# Shaping a nanobody against YaeO

The target is YaeO, the Rho-specific inhibitor of transcription termination from Planctobacterium marinum.

Target sequence: MLSCDLHDYLEIICMFHYEVSITLKNDTDIDGKALDVGLNAERQEVLTLESKSGIEAVLVEQIKLIEVLTPGARFKQVSLV

Starting nanobody, numbered sequentially: QVQLQESGGGLVQAGGSLRLSCAASGTSINSYSTGWYRQAPGKERELVAGIVRSALTVYADSVKSRFTISRDNAKNTVYLQMNSLKPEDTAVYYCAAKVRDSGYERYWGQGTQVTVSS

A model of the two together, with the target as the first chain:
């Protein structure tokens, strides 16, 4: 489970719609514009992105690292592990 | 059911100040993130300022140093202090809240008009 501080960073990323690169625990990457954090139909936390292939939902529990690509952002990265 | 009520809007001369209030009911203000958004005629709604559960604040570049977002947990209310107002700040201001613990539902107020005359 994420700490309260980590959830706050996810909220900020989505409020500003930062461009991000997400590294999953299986070491694959997904890039896109962060849109929202919410729950899927199974009540799992998901981060919704607009990627080059469309709207994707990424399980928050599978994220290892988020890098912020947007220049001038308040922070550069968030480690979720 | 979560409800948000904005107040504090009005007509003000350029260089003046206003304080907007967003009173929440149906949930505690410290269990969710709150943002102030604005929409001018013919423009898209934009984030002005946000405050997250830990009280970390964020601001749009256009209002940085002039606006301050704050939260009063005892009154279950979020404020937007707007100083050094410009005609470009004229818009309907909306507060919005996203409640993480109730499934990340987002709630919007009805909006309050701010008009800054030159």
């Amino acid at each position: 489970m994420l700490s309260c501080d980590l959830h706050d960073y996810l909220e900020i990323i989505c409020m500003f719609h930062y461009e991000v690169s997400i590294t999953l625990k299986n070491d694959t990457d997904i890039d896109g514009k962060a849109l929202d954090v919410g729950l899927n139909a199974e009540r799992q936390e998901v981060l919704t992105l607009e990627s080059k292939s469309g709207i994707e939902a990424v399980l928050v529990e599978q994220i290892k690292l988020i890098e912020v690509l947007t220049p001038g952002a308040r922070f550069k990265q968030v480690s979720l592990v | 059911q979560v409800q948000l009520q904005e107040s504090g809007g009005g007509l003000v001369q350029a260089g003046g100040s206003l304080r907007l209030s967003c009173a929440a009911s149906g949930t505690s203000i410290n269990s969710y993130s709150t943002g102030w958004y604005r929409q001018a005629p013919g423009k898209e709604r934009e984030l002005v300022a946000g405050i997250v559960r830990s009280a970390l604040t964020v601001y749009a570049d256009s209002v940085k140093s002039r606006f301050t977002i704050s939260r009063d947990n005892a009154k279950n209310t979020v404020y937007l202090q707007m100083n050094s107002l410009k005609p470009e700040d004229t818009a309907v201001y909306y507060c919005a809240a996203k409640v993480r613990d109730s499934g990340y539902e987002r709630y919007w107020g009805q909006g309050t008009q701010v008009t800054v005359s030159s």

All structures and outcomes here are computed predictions, and none has been measured.

## CDR2 and CDR3

The first variant combines G50N, L56I and Y104R. Binder G50 grazes target M15, and L56 rests on target I12. Y104 lies along target V37, G38 and L39 and hydrogen-bonds to target E45. With these mutations, the predicted interaction is undermined, and no reliable pose emerges. Losing the broad tyrosine contact may matter, but the three changes cannot be separated.

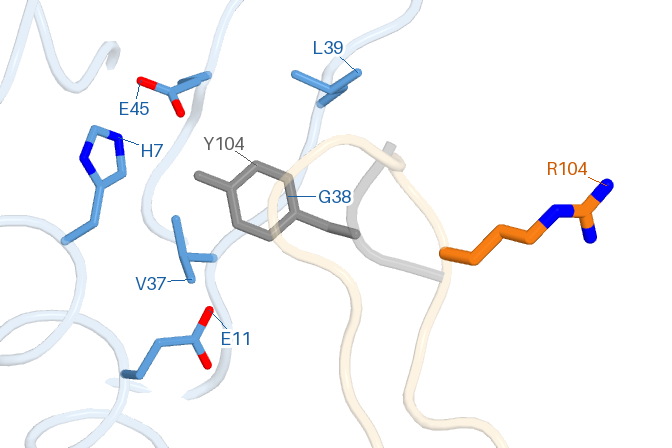
Y104R laid onto the earlier pose near target V37, L39 and E45, with the old side chain gray, the new one orange and target residues blue. Each close-up shows one of several predicted models, with close polar atoms joined by dashes; only those that persist from model to model count as bonds in the text.

Next come S54K and V58P. Binder S54 hydrogen-bonds to target D8 through both backbone and side chain, while V58 sits against target I12, F16 and R74. The variant keeps roughly the predicted strength of the current lead, still the starting design, and is not adopted. K54 retains the backbone bond and leans on target D5 and D8, while P58 still covers I12 and F16. The serine hydroxyl may be dispensable.

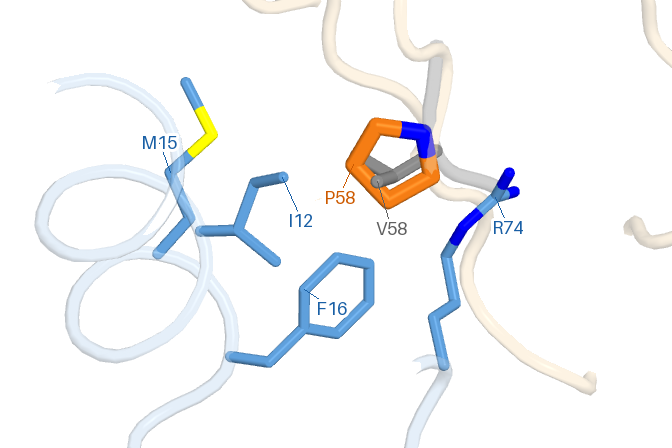
V58P beside target I12, F16 and R74.

R53N, L56E and K98D alter a backbone bond partner of target D8, the leucine on target I12, and a lysine that forms salt bridges with target E11 and D36. Predicted affinity is compromised, and the complex cannot be modelled with confidence. A plausible cause is the added negative charge facing an already acidic surface.

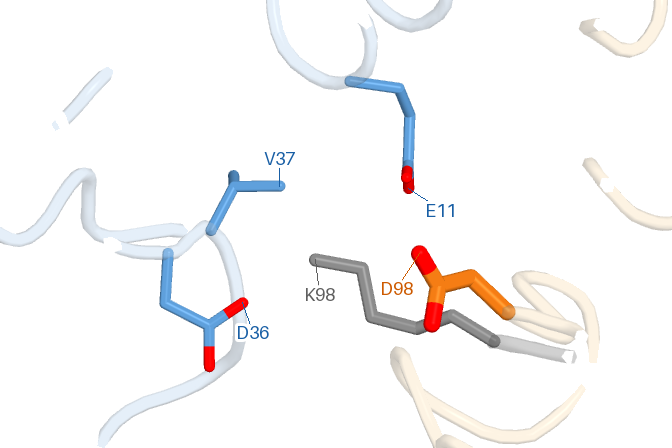
K98D near target E11, D36 and V37.

V52S, S54I and Y104L replace the valine against target D8 and I12, the serine bonded to D8, and the tyrosine along target V37 to L39. The predicted effect on binding is unfavorable. Without a trustworthy pose, the contacts cannot tell us which mutation is responsible.

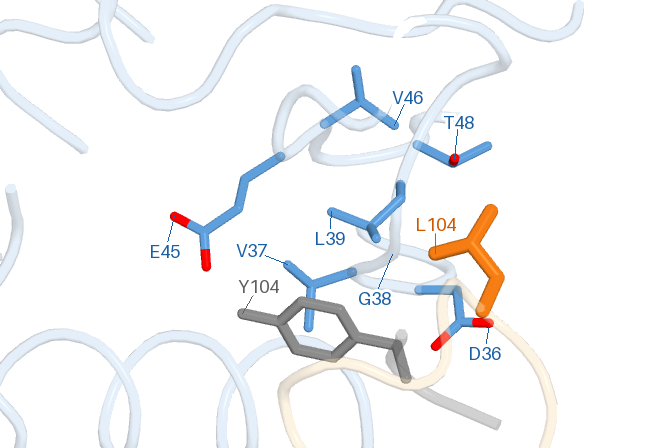
Y104L laid onto the earlier pose, near target V37, L39 and E45.

## Around target F16 and D36

V58A trims the side chain touching target I12, F16 and R74. Introduced alone, it improves predicted affinity and becomes the current lead. Alanine still reaches I12 and F16, although its R74 contact disappears, as does binder L56's contact with I12. These losses do not explain the gain, but a small side chain may let the surfaces settle together more easily.

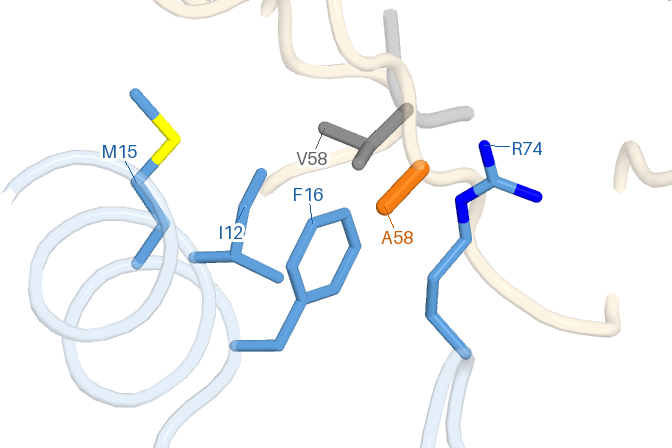
V58A beside target I12, F16 and R74.

In this lead, binder K98 pairs with target D36, rests on target V37 and hydrogen-bonds to its backbone. With K98R, the modelled interaction weakens. Arginine keeps the polar contacts but loses the packing on V37, suggesting that its flat, bulky tip fits less well despite carrying the same charge.

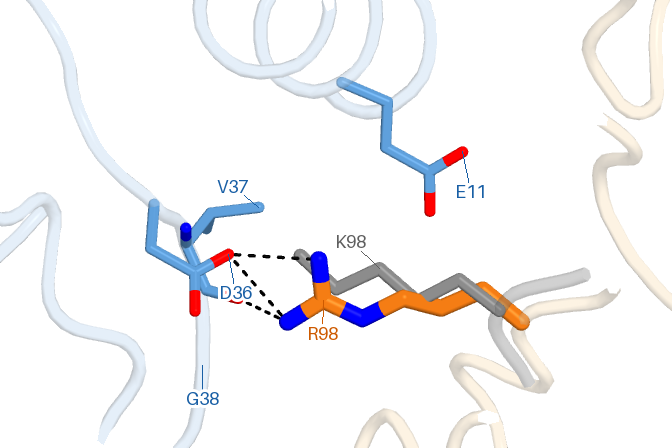
K98R near target E11, D36 and V37.

## The target helix and neighboring strands

V52I, R53W and G103S each add bulk. Binder V52 sits on target D8 and I12, R53 only brushes D8, and G103 only brushes target L39. The variant loses a great deal of predicted strength against the current lead and has no dependable pose. Crowding between CDR2 and the helix is one possibility.

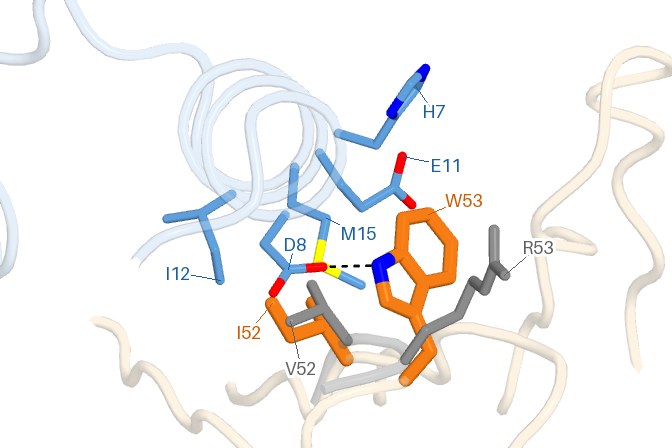
V52I and R53W facing target D8, E11 and I12.

Y59N, R100Y and R106L come next. Binder Y59 grazes target F16, R100 contacts target H7 and pairs with target E45, and R106 pairs with target D36. Predicted affinity drops. N59 remains marginal, Y100 lies against target H7 and E11, and L106 makes no lasting contact. Giving up the arginine salt bridges is a likely cost.

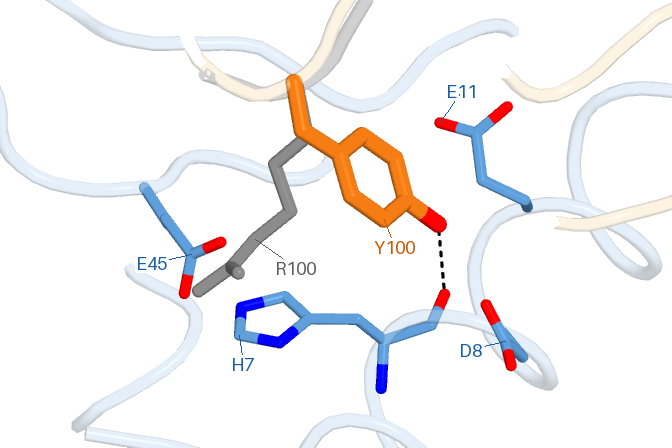
R100Y near target H7, E11 and E45.

K98R, Y104R and R106Y change the lysine and arginine paired with target D36, plus the tyrosine along target V37 to L39. The result is unfavorable for predicted binding. R98 holds on to D36, but R104 scarcely reaches the target and Y106 has no stable contact. The binder's S54 backbone bond to target D8 and R100 salt bridge to target E45 also vanish. Positive charge apparently cannot stand in for a close fit.

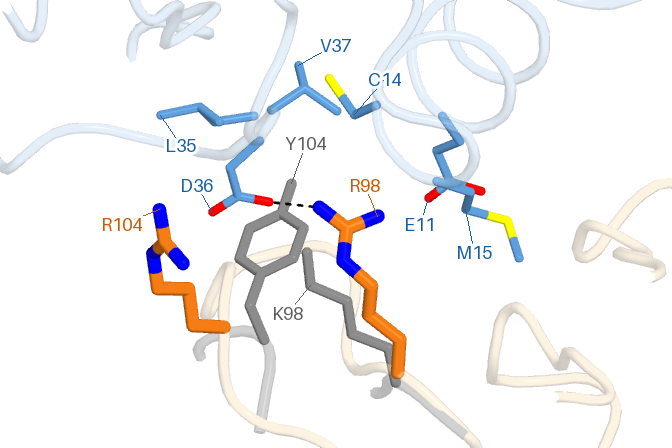
Y104R and K98R near target D36 and V37, with the old binder laid onto the new pose.

## CDR2 at target D8 and E11

V52A and S54A shrink the valine on target D8 and I12 and remove the hydroxyl bonded to D8. Together they improve predicted affinity, and both are carried forward. A52 now also touches target E11, and A54 keeps its backbone bond. Binder R53 gains backbone bonds to D8 and E11 and a salt bridge to E11, while S33 loses its bond to E11 and R100 leaves target H7. Smaller side chains may let the loop's backbone approach the carboxylates.

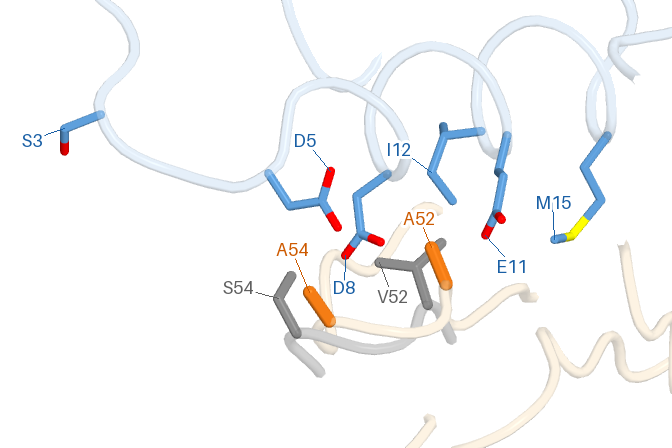
V52A and S54A beside target D8, E11 and I12.

The next variant carries T34V, R53S and D101Y. Binder T34 skims target M15, R53 engages target D8 and E11, and D101 has no consistent partner. The predicted interaction is greatly reinforced, making this the current lead. V34 stays peripheral, while S53 keeps the backbone bonds and adds its hydroxyl to E11. Y101 packs against target H7 and E45, binder R100 settles on target C4 and H7, and binder S102 bonds backbone to backbone with target L39. Both a compact hydrogen-bond donor and the removal of a negative charge could contribute.

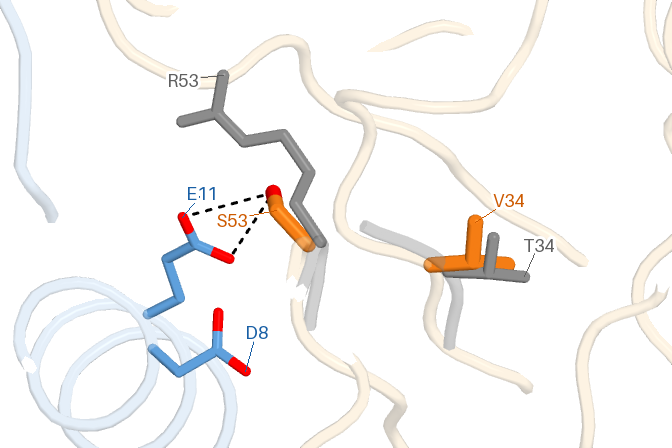
R53S and T34V, shown with target D8 and E11.

S33T, A52V and A54S enlarge the serine on target E11, the alanine on target D8, E11 and I12, and the alanine touching target C4 and bonded to D8. This variant falls far below the current lead in predicted strength. T33 shifts to target M15, and V52 loses E11. Although S54's hydroxyl bonds to D8 and binder K98 pairs with E11, binder S53 loses its bonds to both acids. Extra bulk probably displaces the loop.

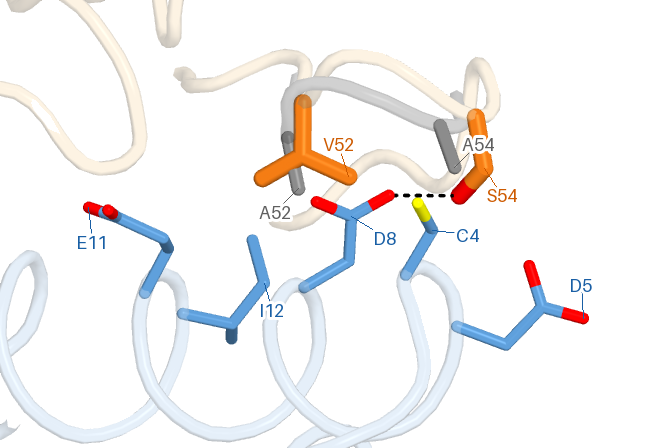
A52V and A54S near target C4, D8, E11 and I12.

## Both loops and the target strand at L39

A55G, V99D and G103R arrive together. Binder A55 bonds to target D8 through its backbone, V99 has no regular contact, and G103 grazes target V37 and G38. Predicted affinity improves, and all three join the current lead. G55 keeps its bond and D99 stays uninvolved, while R103 lies across target G38 and L39 and hydrogen-bonds to target T48. The backbone pairing with L39 passes from binder S102 to Y101, and Y104's backbone bonds to target D36. Binder R100 gives up target C4, and Y101 gives up H7. A closer fit along the strand may outweigh those losses.

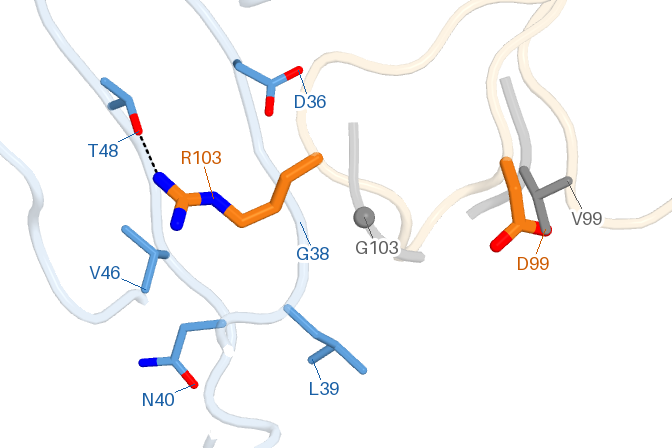
G103R and V99D, shown with target G38, L39 and T48.

A52Y and G55T replace the alanine against target D8, E11 and I12 and the glycine bonded to D8. The predicted effect is strongly unfavorable, with no convincing pose. A tyrosine may not fit beneath the loop, and a branched threonine could distort its turn.

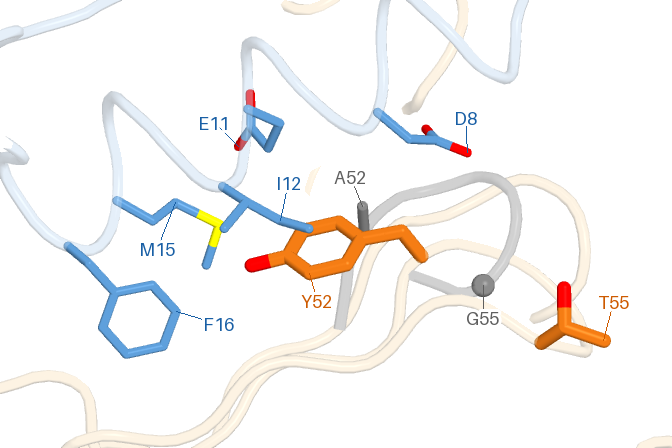
A52Y and G55T facing target D8, E11 and I12.

Binder Y101 packs against target L39 and pairs with its backbone. Introducing Y101L leaves predicted affinity about the same, and the lead keeps tyrosine. Leucine preserves both contacts, so an aromatic ring seems unnecessary here.

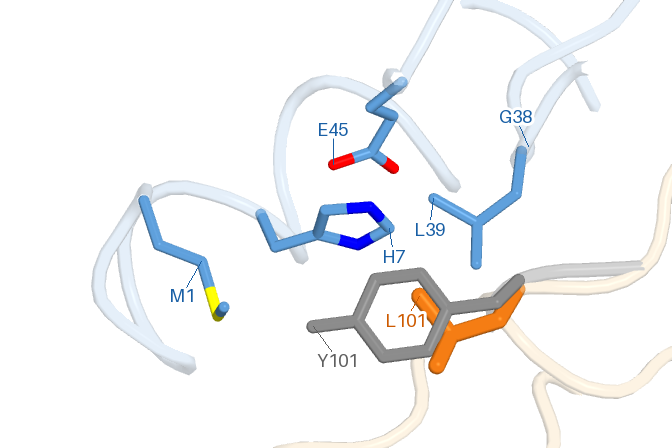
Y101L near target G38, L39 and E45.

A54S and T57S change residues whose backbones bond to target D8 and R74, respectively, with A54 also touching target C4. The modelled interaction is essentially undisturbed, and the lead stands. All these contacts persist, as suits bonds made by the backbone. This also suggests that S33T or A52V mattered more than A54S in the earlier setback.

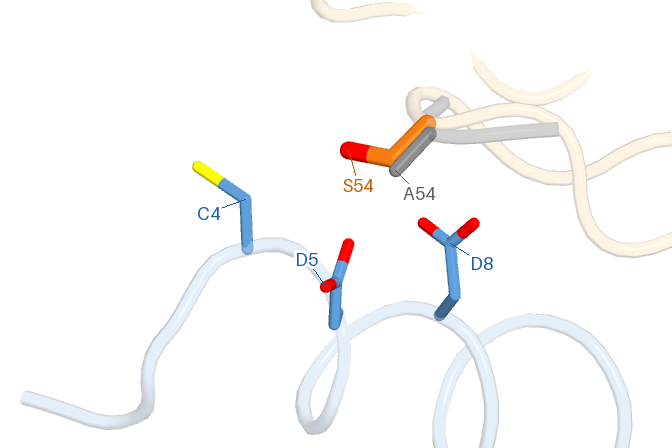
A54S beside target C4, D5 and D8.

S53P and K98R replace the serine bonded to target D8 and E11 and the lysine bonded to target V37's backbone. The variant loses much predicted strength against the current lead. Proline has neither a backbone NH nor a hydroxyl, and it hardly touches either acid. R98 keeps V37 and, like binder S33, gains a bond to E11. However, binder A52 loses E11, Y101 loses its backbone pairing with target L39, and R103 slips off L39. Proline is a natural suspect, though K98R also hurt on its own.

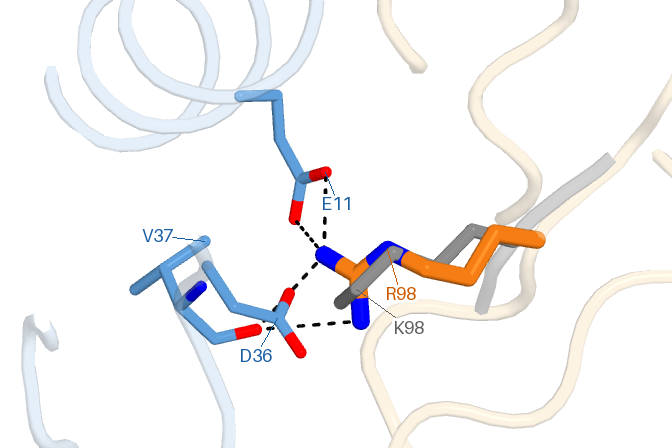
K98R near target E11, D36 and V37.

## What YaeO wants from a binder

The best design carries T34V, V52A, R53S, S54A, A55G, V58A, V99D, D101Y and G103R. It has a confidently modelled interface and is predicted to bind far better than the start.

Final sequence: QVQLQESGGGLVQAGGSLRLSCAASGTSINSYSVGWYRQAPGKERELVAGIASAGLTAYADSVKSRFTISRDNAKNTVYLQMNSLKPEDTAVYYCAAKDRYSRYERYWGQGTQVTVSS

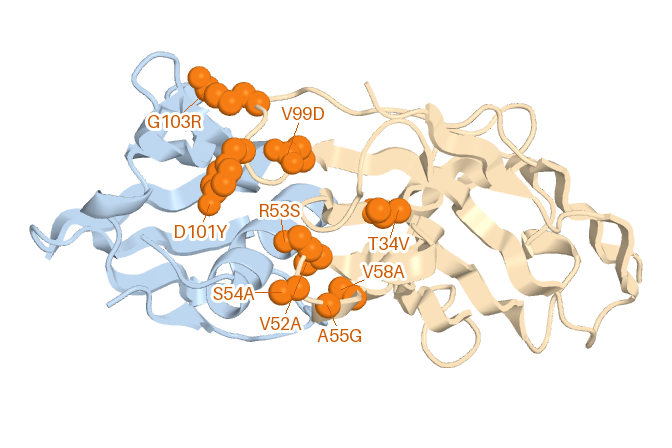
The final complex, with the target pale blue, the binder pale orange and side chains that differ from the start as orange spheres.

The predictions favor a compact CDR2 that offers backbone hydrogen bonds from positions 53 to 56 to target D8, with S53 also engaging target E11. That means alanine at 52, serine at 53, alanine or serine at 54, and a small residue at 55. Binder L47, L56 and a small A58 cover the greasy patch of target I12, M15 and F16.

In CDR3, they favor lysine at 98 for target V37's backbone, arginine at 100 near target H7 and E11, and tyrosine or leucine at 101 against target L39. R103 and Y104 complete the contact around target T48.

The modelled results argue against bulk at 52, proline at 53, arginine at 98, replacing Y104, and acidic side chains facing the target's own acids. Of these warnings, only K98R rests on a mutation tested alone.